# Editing a nanobody against the GIY-YIG domain of protein 019R

The target is the GIY-YIG domain of uncharacterized protein 019R from Invertebrate iridescent virus 6.

Target sequence: KIGYIYAIENNLNDEVYIGSTLRTIEERFSEHKASARRRPTCTFHKFMSLHGIEHFKIIELKKIEVNSFFELQALEESYIRDYGSLNTI

Starting nanobody, numbered sequentially along the chain: EVQLVESGGGLVQAGGSLRLSCAASGFLIYRYNTYWYRQAPGKEREWVAAIKFTGTIDYADSVKGRFTISRDNSKNTVYLQMNSLKPEDTAVYYCNVRGVGPGGLKVEYWGQGTQVTVSS

Computed backbone of the complex, before any changes:
């Protein structure tokens, strides 16, 4: 399986959200945008909604072949630790 | 110990070129966002260019098309190539690095600046 680690960044400040997906990063980004437009419940979606969704973009950080979803999540956790300022509570 | 050192400034005639360097020690520069700012005497500091850890690059409108930011990871250095220089580009240029440091805390570092003077 091909998985992706991505960053969602913005043109207003240095805050970054890190995520992963087994689909395309554009499909995943559309889901994030949809969640932010509705009643956003998590920190990241509230941040997107507050600052304006049009200011955000998604960037591929890593494309990797994985044997399981668990492998992808473990890699995601290391990227969150290093970069994910919007992933923290 | 973290340090940023700008170099490459100087006096140049209008239309000329300079390349500024921001050399980092004590951390890996490519893991962070790097910004160039400039400040002319009596003016507020203004943003000039950025290269983010993601590789995203952006420029202020006043320098777009004339300035190019780049990064050389092997030298732990970010560059600002300045072409077609104008007298209004005269300023002290500062390197600024921001991002997430140890323990998940945001960090910010500044260099001391390098003077660029463009004569007509």
């Amino acid at each position: 399986k091909i998985g992706y680690i991505y960053a969602i960044e913005n043109n207003l400040n240095d805050e970054v959200y890190i995520g992963s997906t087994l689909r395309t990063i554009e499909e995943r980004f559309s889901e994030h945008k949809a969640s932010a437009r509705r009643r956003p419940t998590c920190t990241f979606h509230k941040f997107m909604s507050l600052h304006g969704i049009e200011h955000f973009k998604i960037i591929e950080l890593k494309k990797i072949e994985v044997n399981s979803f668990f492998e992808l999540q473990a890699l995601e956790e290391s990227y969150i630790r290093d970069y994910g300022s919007l992933n923290t509570i | 110990e973290v340090q940023l050192v700008e170099s490459g400034g100087g006096l140049v005639q209008a239309g000329g070129s300079l390349r500024l360097s921001c050399a980092a020690s004590g951390f890996l520069i490519y893991r962070y966002n790097t910004y160039w700012y400039r400040q002319a005497p009596g003016k507020e500091r203004e943003w000039v260019a950025a290269i983010k850890f993601t590789g995203t690059i952006d420029y202020a409108d006043s320098v777009k098309g004339r300035f190019t930011i780049s990064r050389d990871n092997s030298k732990n250095t970010v560059y600002l190539q300045m072409n077609s220089l104008k007298p209004e580009d005269t300023a002290v240029y500062y390197c600024n690095v921001r991002g997430v440091g140890p323990g998940g805390l945001k960090v910010e570092y500044w260099g001391q600046g390098t003077q660029v003077t463009v004569s007509s």

All structures and binding effects here are computed predictions, not experimental measurements.

## Mutant 1: N33D/F53S/V100M

The binder's Asn33 (CDR1) hydrogen-bonds to target Asp14, its Phe53 (CDR2) rests against target Val16, Leu61 and Tyr83, and its Val100 (CDR3) meets target Ser85. What happens when all three change?

Prediction: Affinity is far lower, with no reliable binding pose. Aspartate may repel Asp14, and serine cannot cover a hydrophobic patch as phenylalanine does, but neither edit is isolated.

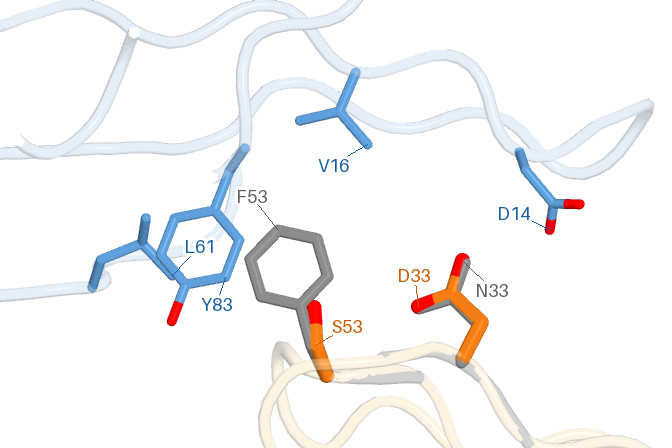
F53S and N33D on the earlier pose near target Asp14, Val16, Leu61 and Tyr83, with old side chains gray, new ones orange and target residues blue. Throughout, dashed lines are the polar contacts of just the one model drawn; only those that persist from model to model count as bonds in the text.

## Mutant 2: R98Y

The binder's Arg98, in CDR3, lies against target Asp14 and forms a salt bridge with it. How does tyrosine fare here?

Prediction: The modelled interface deteriorates sharply, and the binder's placement becomes uncertain. Neutral tyrosine cannot form the salt bridge, which is the likely cause. The starting design remains the running best.

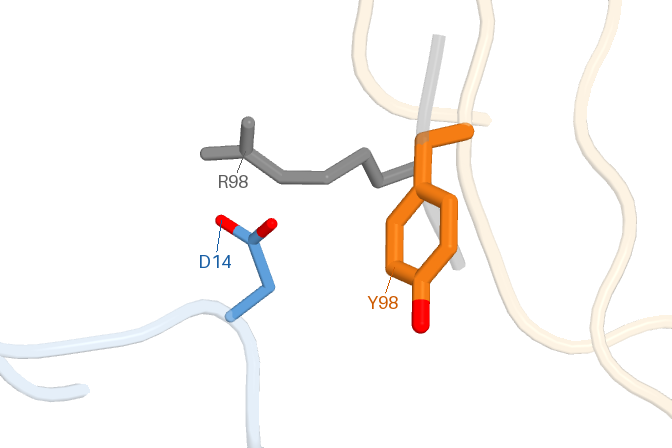
R98Y beside target Asp14.

## Mutant 3: R31K/V100S/G103P

The binder's Arg31 (CDR1) leans on target Asp82 and pairs with its charge. In CDR3, Val100 touches target Ser85, while Gly103 has no lasting contact. What do lysine, serine and proline bring?

Prediction: Affinity is higher, and this mutant becomes the running best. Binder Ser100 sits against target Val16 and hydrogen-bonds to Ser85 through backbone, while binder Lys31 only grazes target Tyr83 and Pro103 stays clear. A small polar residue may suit position 100, though the credit cannot be divided.

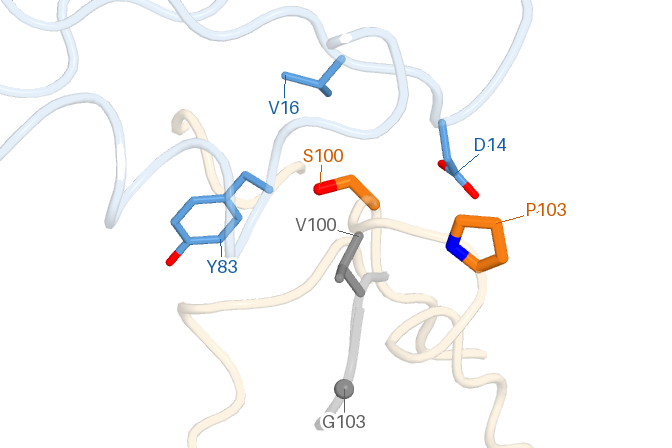
V100S and G103P near target Asp14, Val16 and Tyr83, with the old binder laid onto the new pose.

## Mutant 4: T56I/R98L/L105E

The binder's Thr56 (CDR2) contacts and hydrogen-bonds to target Glu9. Its Arg98 pairs with target Asp14, and its Leu105 (CDR3) brushes target Arg81 and Asp82. Where does this combination lead?

Prediction: Affinity is much lower, and no dependable pose emerges. Isoleucine and leucine leave two target carboxylates without these polar partners, and either loss could be responsible.

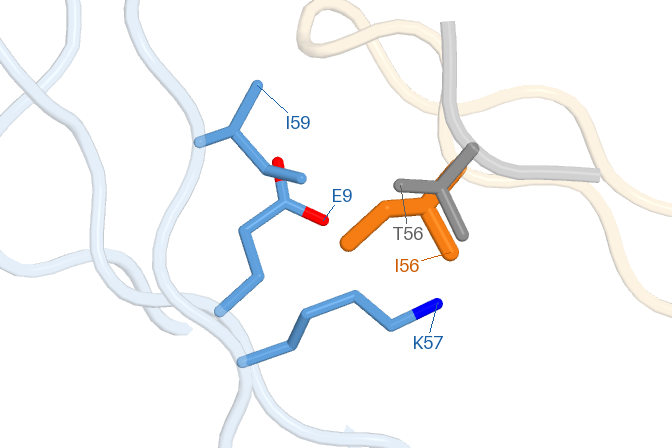
T56I near target Glu9, Lys57 and Ile59.

## Mutant 5: R98Y

In the running best, binder Arg98 still forms its salt bridge with target Asp14. What does tyrosine do in this newer background?

Prediction: Again the modelled interface deteriorates severely, leaving the pose unresolved. The same result in two backgrounds strengthens the inference that Asp14 needs this positive partner.

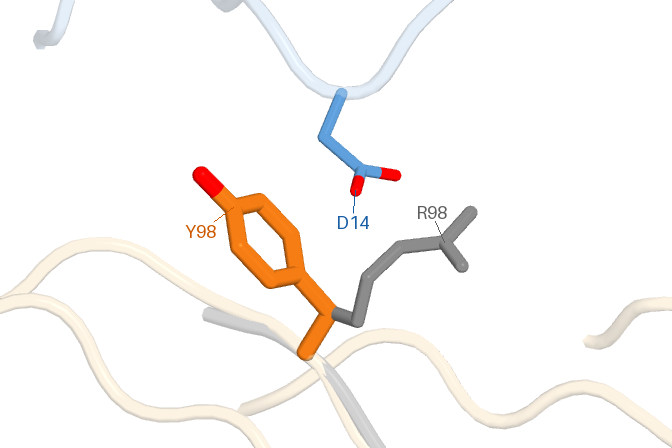
R98Y beside target Asp14, laid onto the earlier pose.

## Mutant 6: T54V/S100I/P102K

The binder's Thr54 (CDR2) hydrogen-bonds to target Glu9 and nestles against Glu9 and Ile59. Its Ser100 engages target Val16 and Ser85, while its Pro102 (CDR3) skims target Ile80, Arg81, Asp82 and Ser85. How does the interface respond?

Prediction: Affinity is far lower, without a trustworthy pose. Valine keeps threonine's shape but lacks the hydroxyl that serves Glu9. That is one plausible cause, alongside the bulkier CDR3 residues.

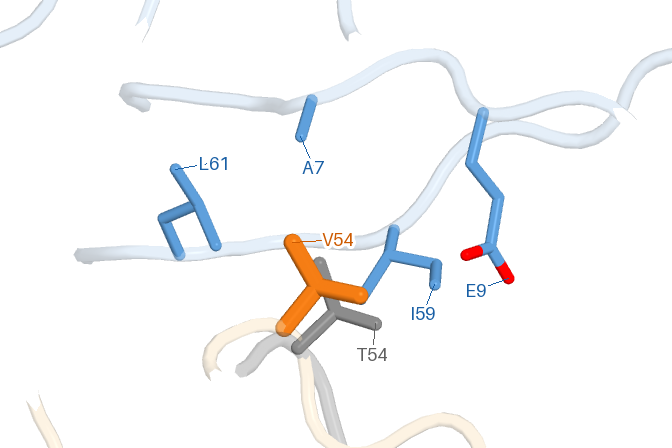
T54V among target Ala7, Glu9, Ile59 and Leu61.

## Mutant 7: G101L

The binder's Gly101, in CDR3, makes faint contact with target Asp82, Tyr83 and Ser85. What does adding a side chain do?

Prediction: Affinity is essentially unchanged, so the running best stands. Leu101 only grazes target Asp82. Binder Pro102 gains contact with target Asp82 and Tyr83, and Ser100 with target Glu15. However, Ser100 loses its backbone bond to target Ser85, and Phe53 leaves target Leu61. These shifts may cancel out.

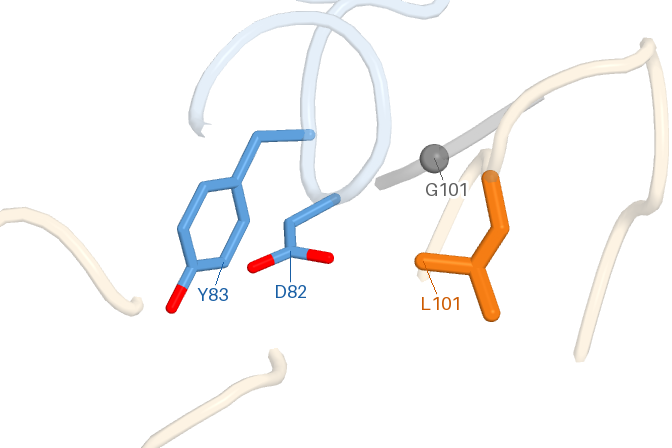
G101L near target Asp82 and Tyr83.

## Mutant 8: T54K/T56Y/P102L

The binder's Thr54 and Thr56 both hydrogen-bond to target Glu9, and its Pro102 lightly touches the target around Asp82. What follows from larger residues at all three?

Prediction: The modelled interface deteriorates badly, and the binder has no well-defined position. Lysine could in principle pair with Glu9, but long side chains may not fit where the compact threonines sit. No edit can be singled out.

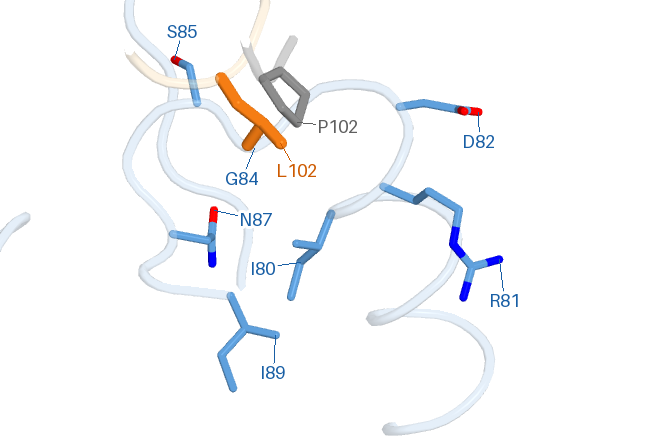
P102L on the earlier pose near target Ile80, Arg81, Asp82, Gly84, Ser85, Asn87 and Ile89.

## Mutant 9: V107T

The binder's Val107, in CDR3, has no persistent contact with the target. Does a polar residue of similar shape make a difference?

Prediction: Affinity is lower. Thr107 also stays off the target, and binder Ser100 gains a hydrogen bond to the backbone of target Tyr83. The contacts do not explain the loss; valine may help support the loop.

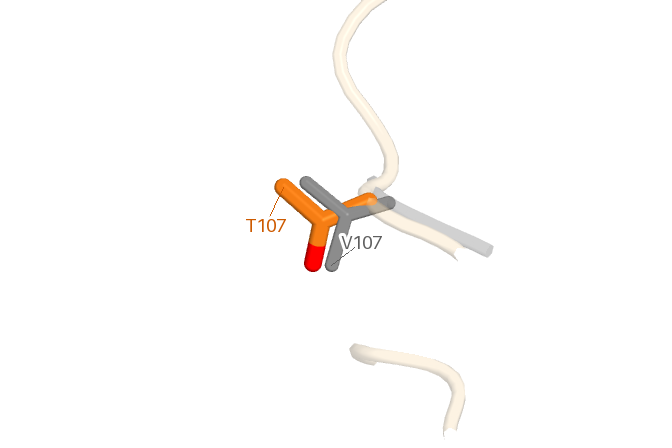
V107T, with no target residue close enough to draw.

## Mutant 10: P102A

The binder's Pro102 sits loosely against target Ile80, Arg81, Asp82 and Ser85. What happens without its ring?

Prediction: The modelled interface holds about level, and the edit is not kept. Ala102 settles against target Ser85, and binder Ser100 hydrogen-bonds to the backbone of target Tyr83. Proline's rigidity seems dispensable in this background.

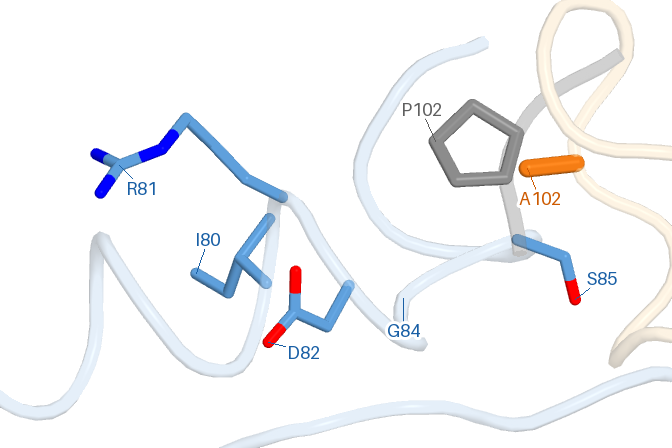
P102A near target Ile80, Arg81, Asp82, Gly84 and Ser85.

## Mutant 11: K52R/G99R/G101L

The binder's Lys52 (CDR2) hydrogen-bonds to the backbone of target Asn10 and Asn13. In CDR3, Gly99 brushes target Asp14, and Gly101 skims target Asp82, Tyr83 and Ser85. What do two arginines and a leucine do?

Prediction: The modelled interface improves, and all three edits enter the running best. Arg52 keeps the backbone bonds and adds a salt bridge to target Asp14. Arg99 binds target Asp82 through a salt bridge and a hydrogen bond to its backbone.

Leu101 makes only light contact. Binder Pro102 now rests on target Gly84 and Ser85, while Ser100 loses its backbone bond to Ser85. Since G101L alone changed little, the arginines probably drive the gain by complementing the target's acidic residues.

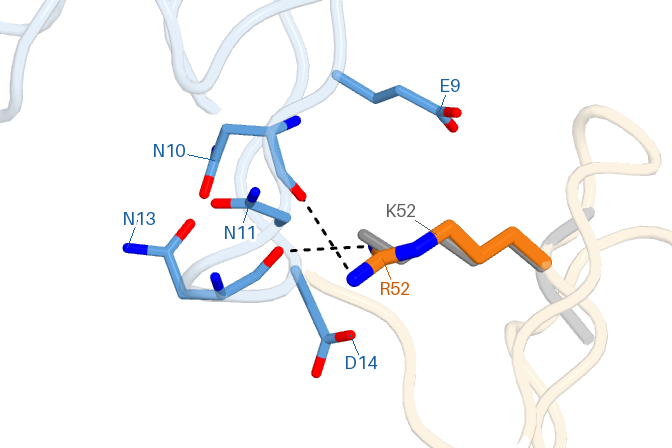
K52R near target Glu9, Asn10, Asn11, Asn13 and Asp14.

## Mutant 12: R52T

The binder's Arg52 reaches target Asp14 and the backbone of Asn10 and Asn13. How does a short polar residue compare?

Prediction: Affinity is much lower. Thr52 hydrogen-bonds to target Glu9 but makes none of arginine's contacts. Reaching that target loop appears to take a long, positive side chain, as both lysine and arginine have.

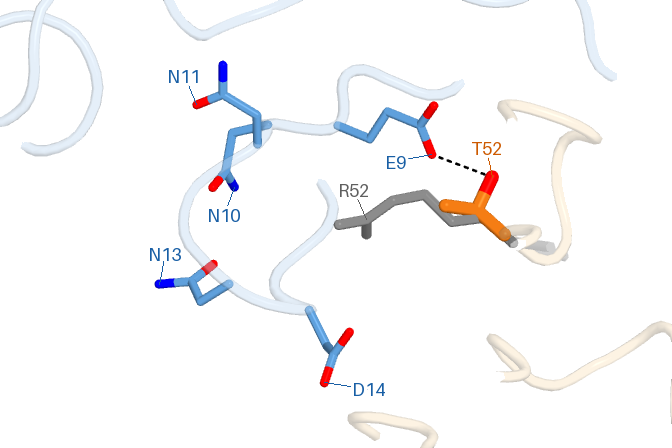
R52T near target Glu9, Asn10, Asn11, Asn13 and Asp14.

## Mutant 13: T54S

The binder's Thr54 offers target Glu9 a hydroxyl and fits against Glu9 and Ile59. What does removing its methyl group do?

Prediction: The modelled interface deteriorates. Ser54 keeps the hydrogen bond and the Ile59 contact but no longer fits closely against Glu9, and binder Arg52 loses its salt bridge to target Asp14. The methyl group may help seat CDR2.

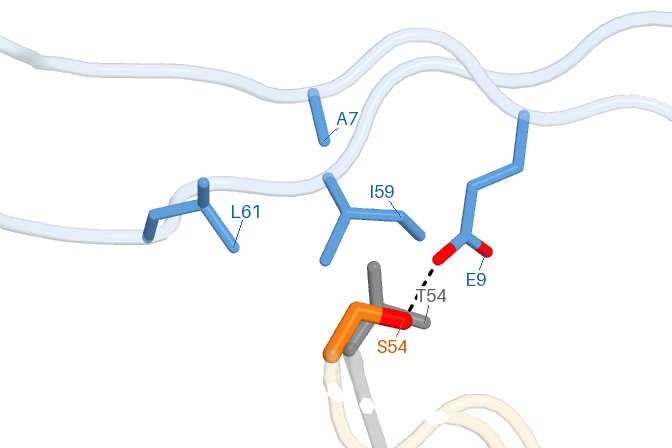
T54S among target Ala7, Glu9, Ile59 and Leu61.

## Mutant 14: T56N

The binder's Thr56 hydrogen-bonds to target Glu9. What happens when an amide replaces the hydroxyl?

Prediction: Affinity is far lower. Asn56 still hydrogen-bonds to Glu9 and also lies against it, so the contacts do not account for the drop. Threonine's compact, branched shape may matter.

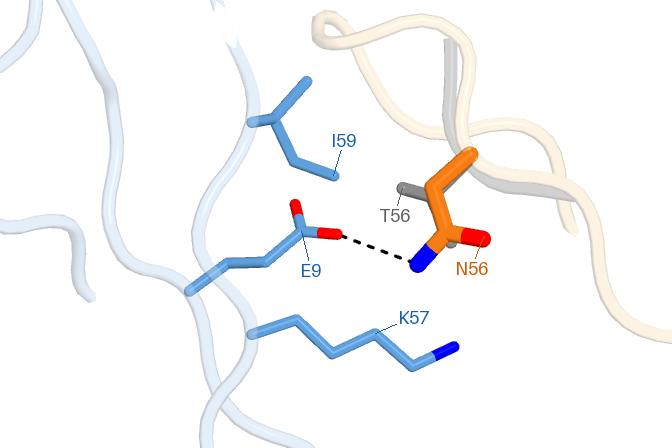
T56N near target Glu9, Lys57 and Ile59.

## Mutant 15: P103G

The binder's Pro103, introduced in mutant 3, has no consistent target contact. What does returning to glycine do?

Prediction: Affinity is higher, making this the running best. Gly103 also stays clear, and binder Pro102 loses contact with target Ser85, so no new contact explains the gain. Glycine may let CDR3 turn more comfortably, which suggests that mutant 3 owed its improvement to its other edits.

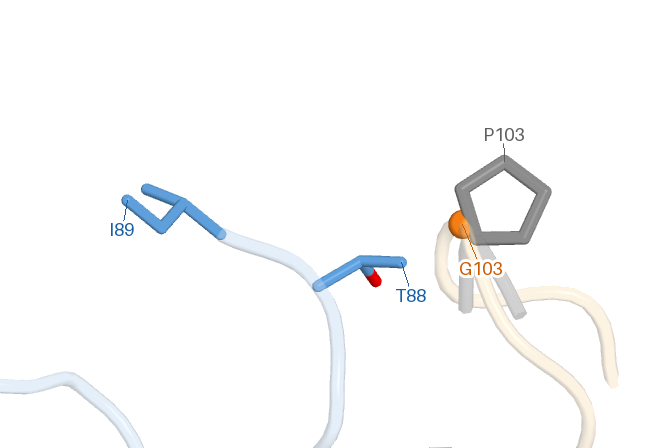
P103G near target Thr88 and Ile89.

## Mutant 16: N33R/F53M/T54V

The binder's Asn33 hydrogen-bonds to target Asp14, its Phe53 covers target Val16, Leu61 and Tyr83, and its Thr54 engages target Glu9 and Ile59. How do these replacements fare together?

Prediction: The modelled interface deteriorates greatly, with no credible pose. Arginine may crowd the Asp14 site, methionine lacks the aromatic ring, and valine cannot hydrogen-bond to Glu9. Their effects cannot be separated.

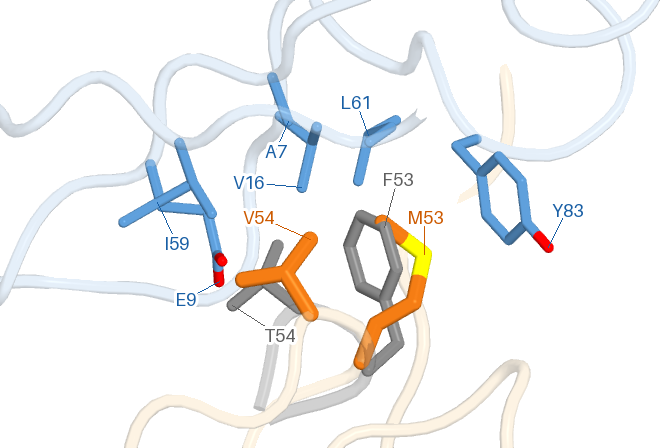
F53M and T54V near target Ala7, Glu9, Val16, Ile59, Leu61 and Tyr83.

## What this target wants from a binder

The best design overall is mutant 15, which differs from the start by R31K/K52R/G99R/V100S/G101L. Its predicted affinity is far higher, and its interface is modelled with confidence.

Final sequence: EVQLVESGGGLVQAGGSLRLSCAASGFLIYKYNTYWYRQAPGKEREWVAAIRFTGTIDYADSVKGRFTISRDNSKNTVYLQMNSLKPEDTAVYYCNVRRSLPGGLKVEYWGQGTQVTVSS

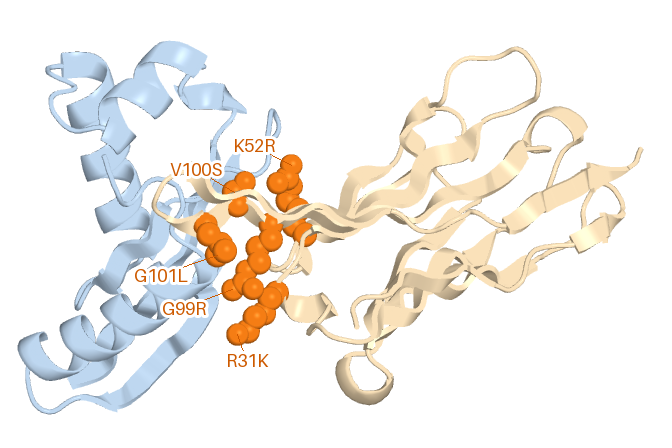
The final complex, with the target pale blue, the binder pale orange and side chains that differ from the start as orange spheres.

The predictions favor positive and polar partners for the target's acidic residues. Target Asp14 takes a salt bridge from binder Arg98 and hydrogen bonds from Asn33 and Tyr35. In the final model, target Asp82 pairs with binder Lys31 and Arg99, and target Glu15 with binder Lys106.

In the binder's CDR2, they favor a long, positive residue at 52 to reach the backbone of target Asn10 and Asn13, and threonines at 54 and 56 for target Glu9. Binder Phe53 covers target Val16, Leu61 and Tyr83, although it was only ever replaced alongside other edits.

In CDR3, they favor glycine at 103, valine at 107 and, less certainly, serine at 100, while 101 and 102 tolerate some change. The edits to avoid are those that remove the charge at 98, shorten 52 or replace either threonine, even with a residue that keeps the hydrogen bond.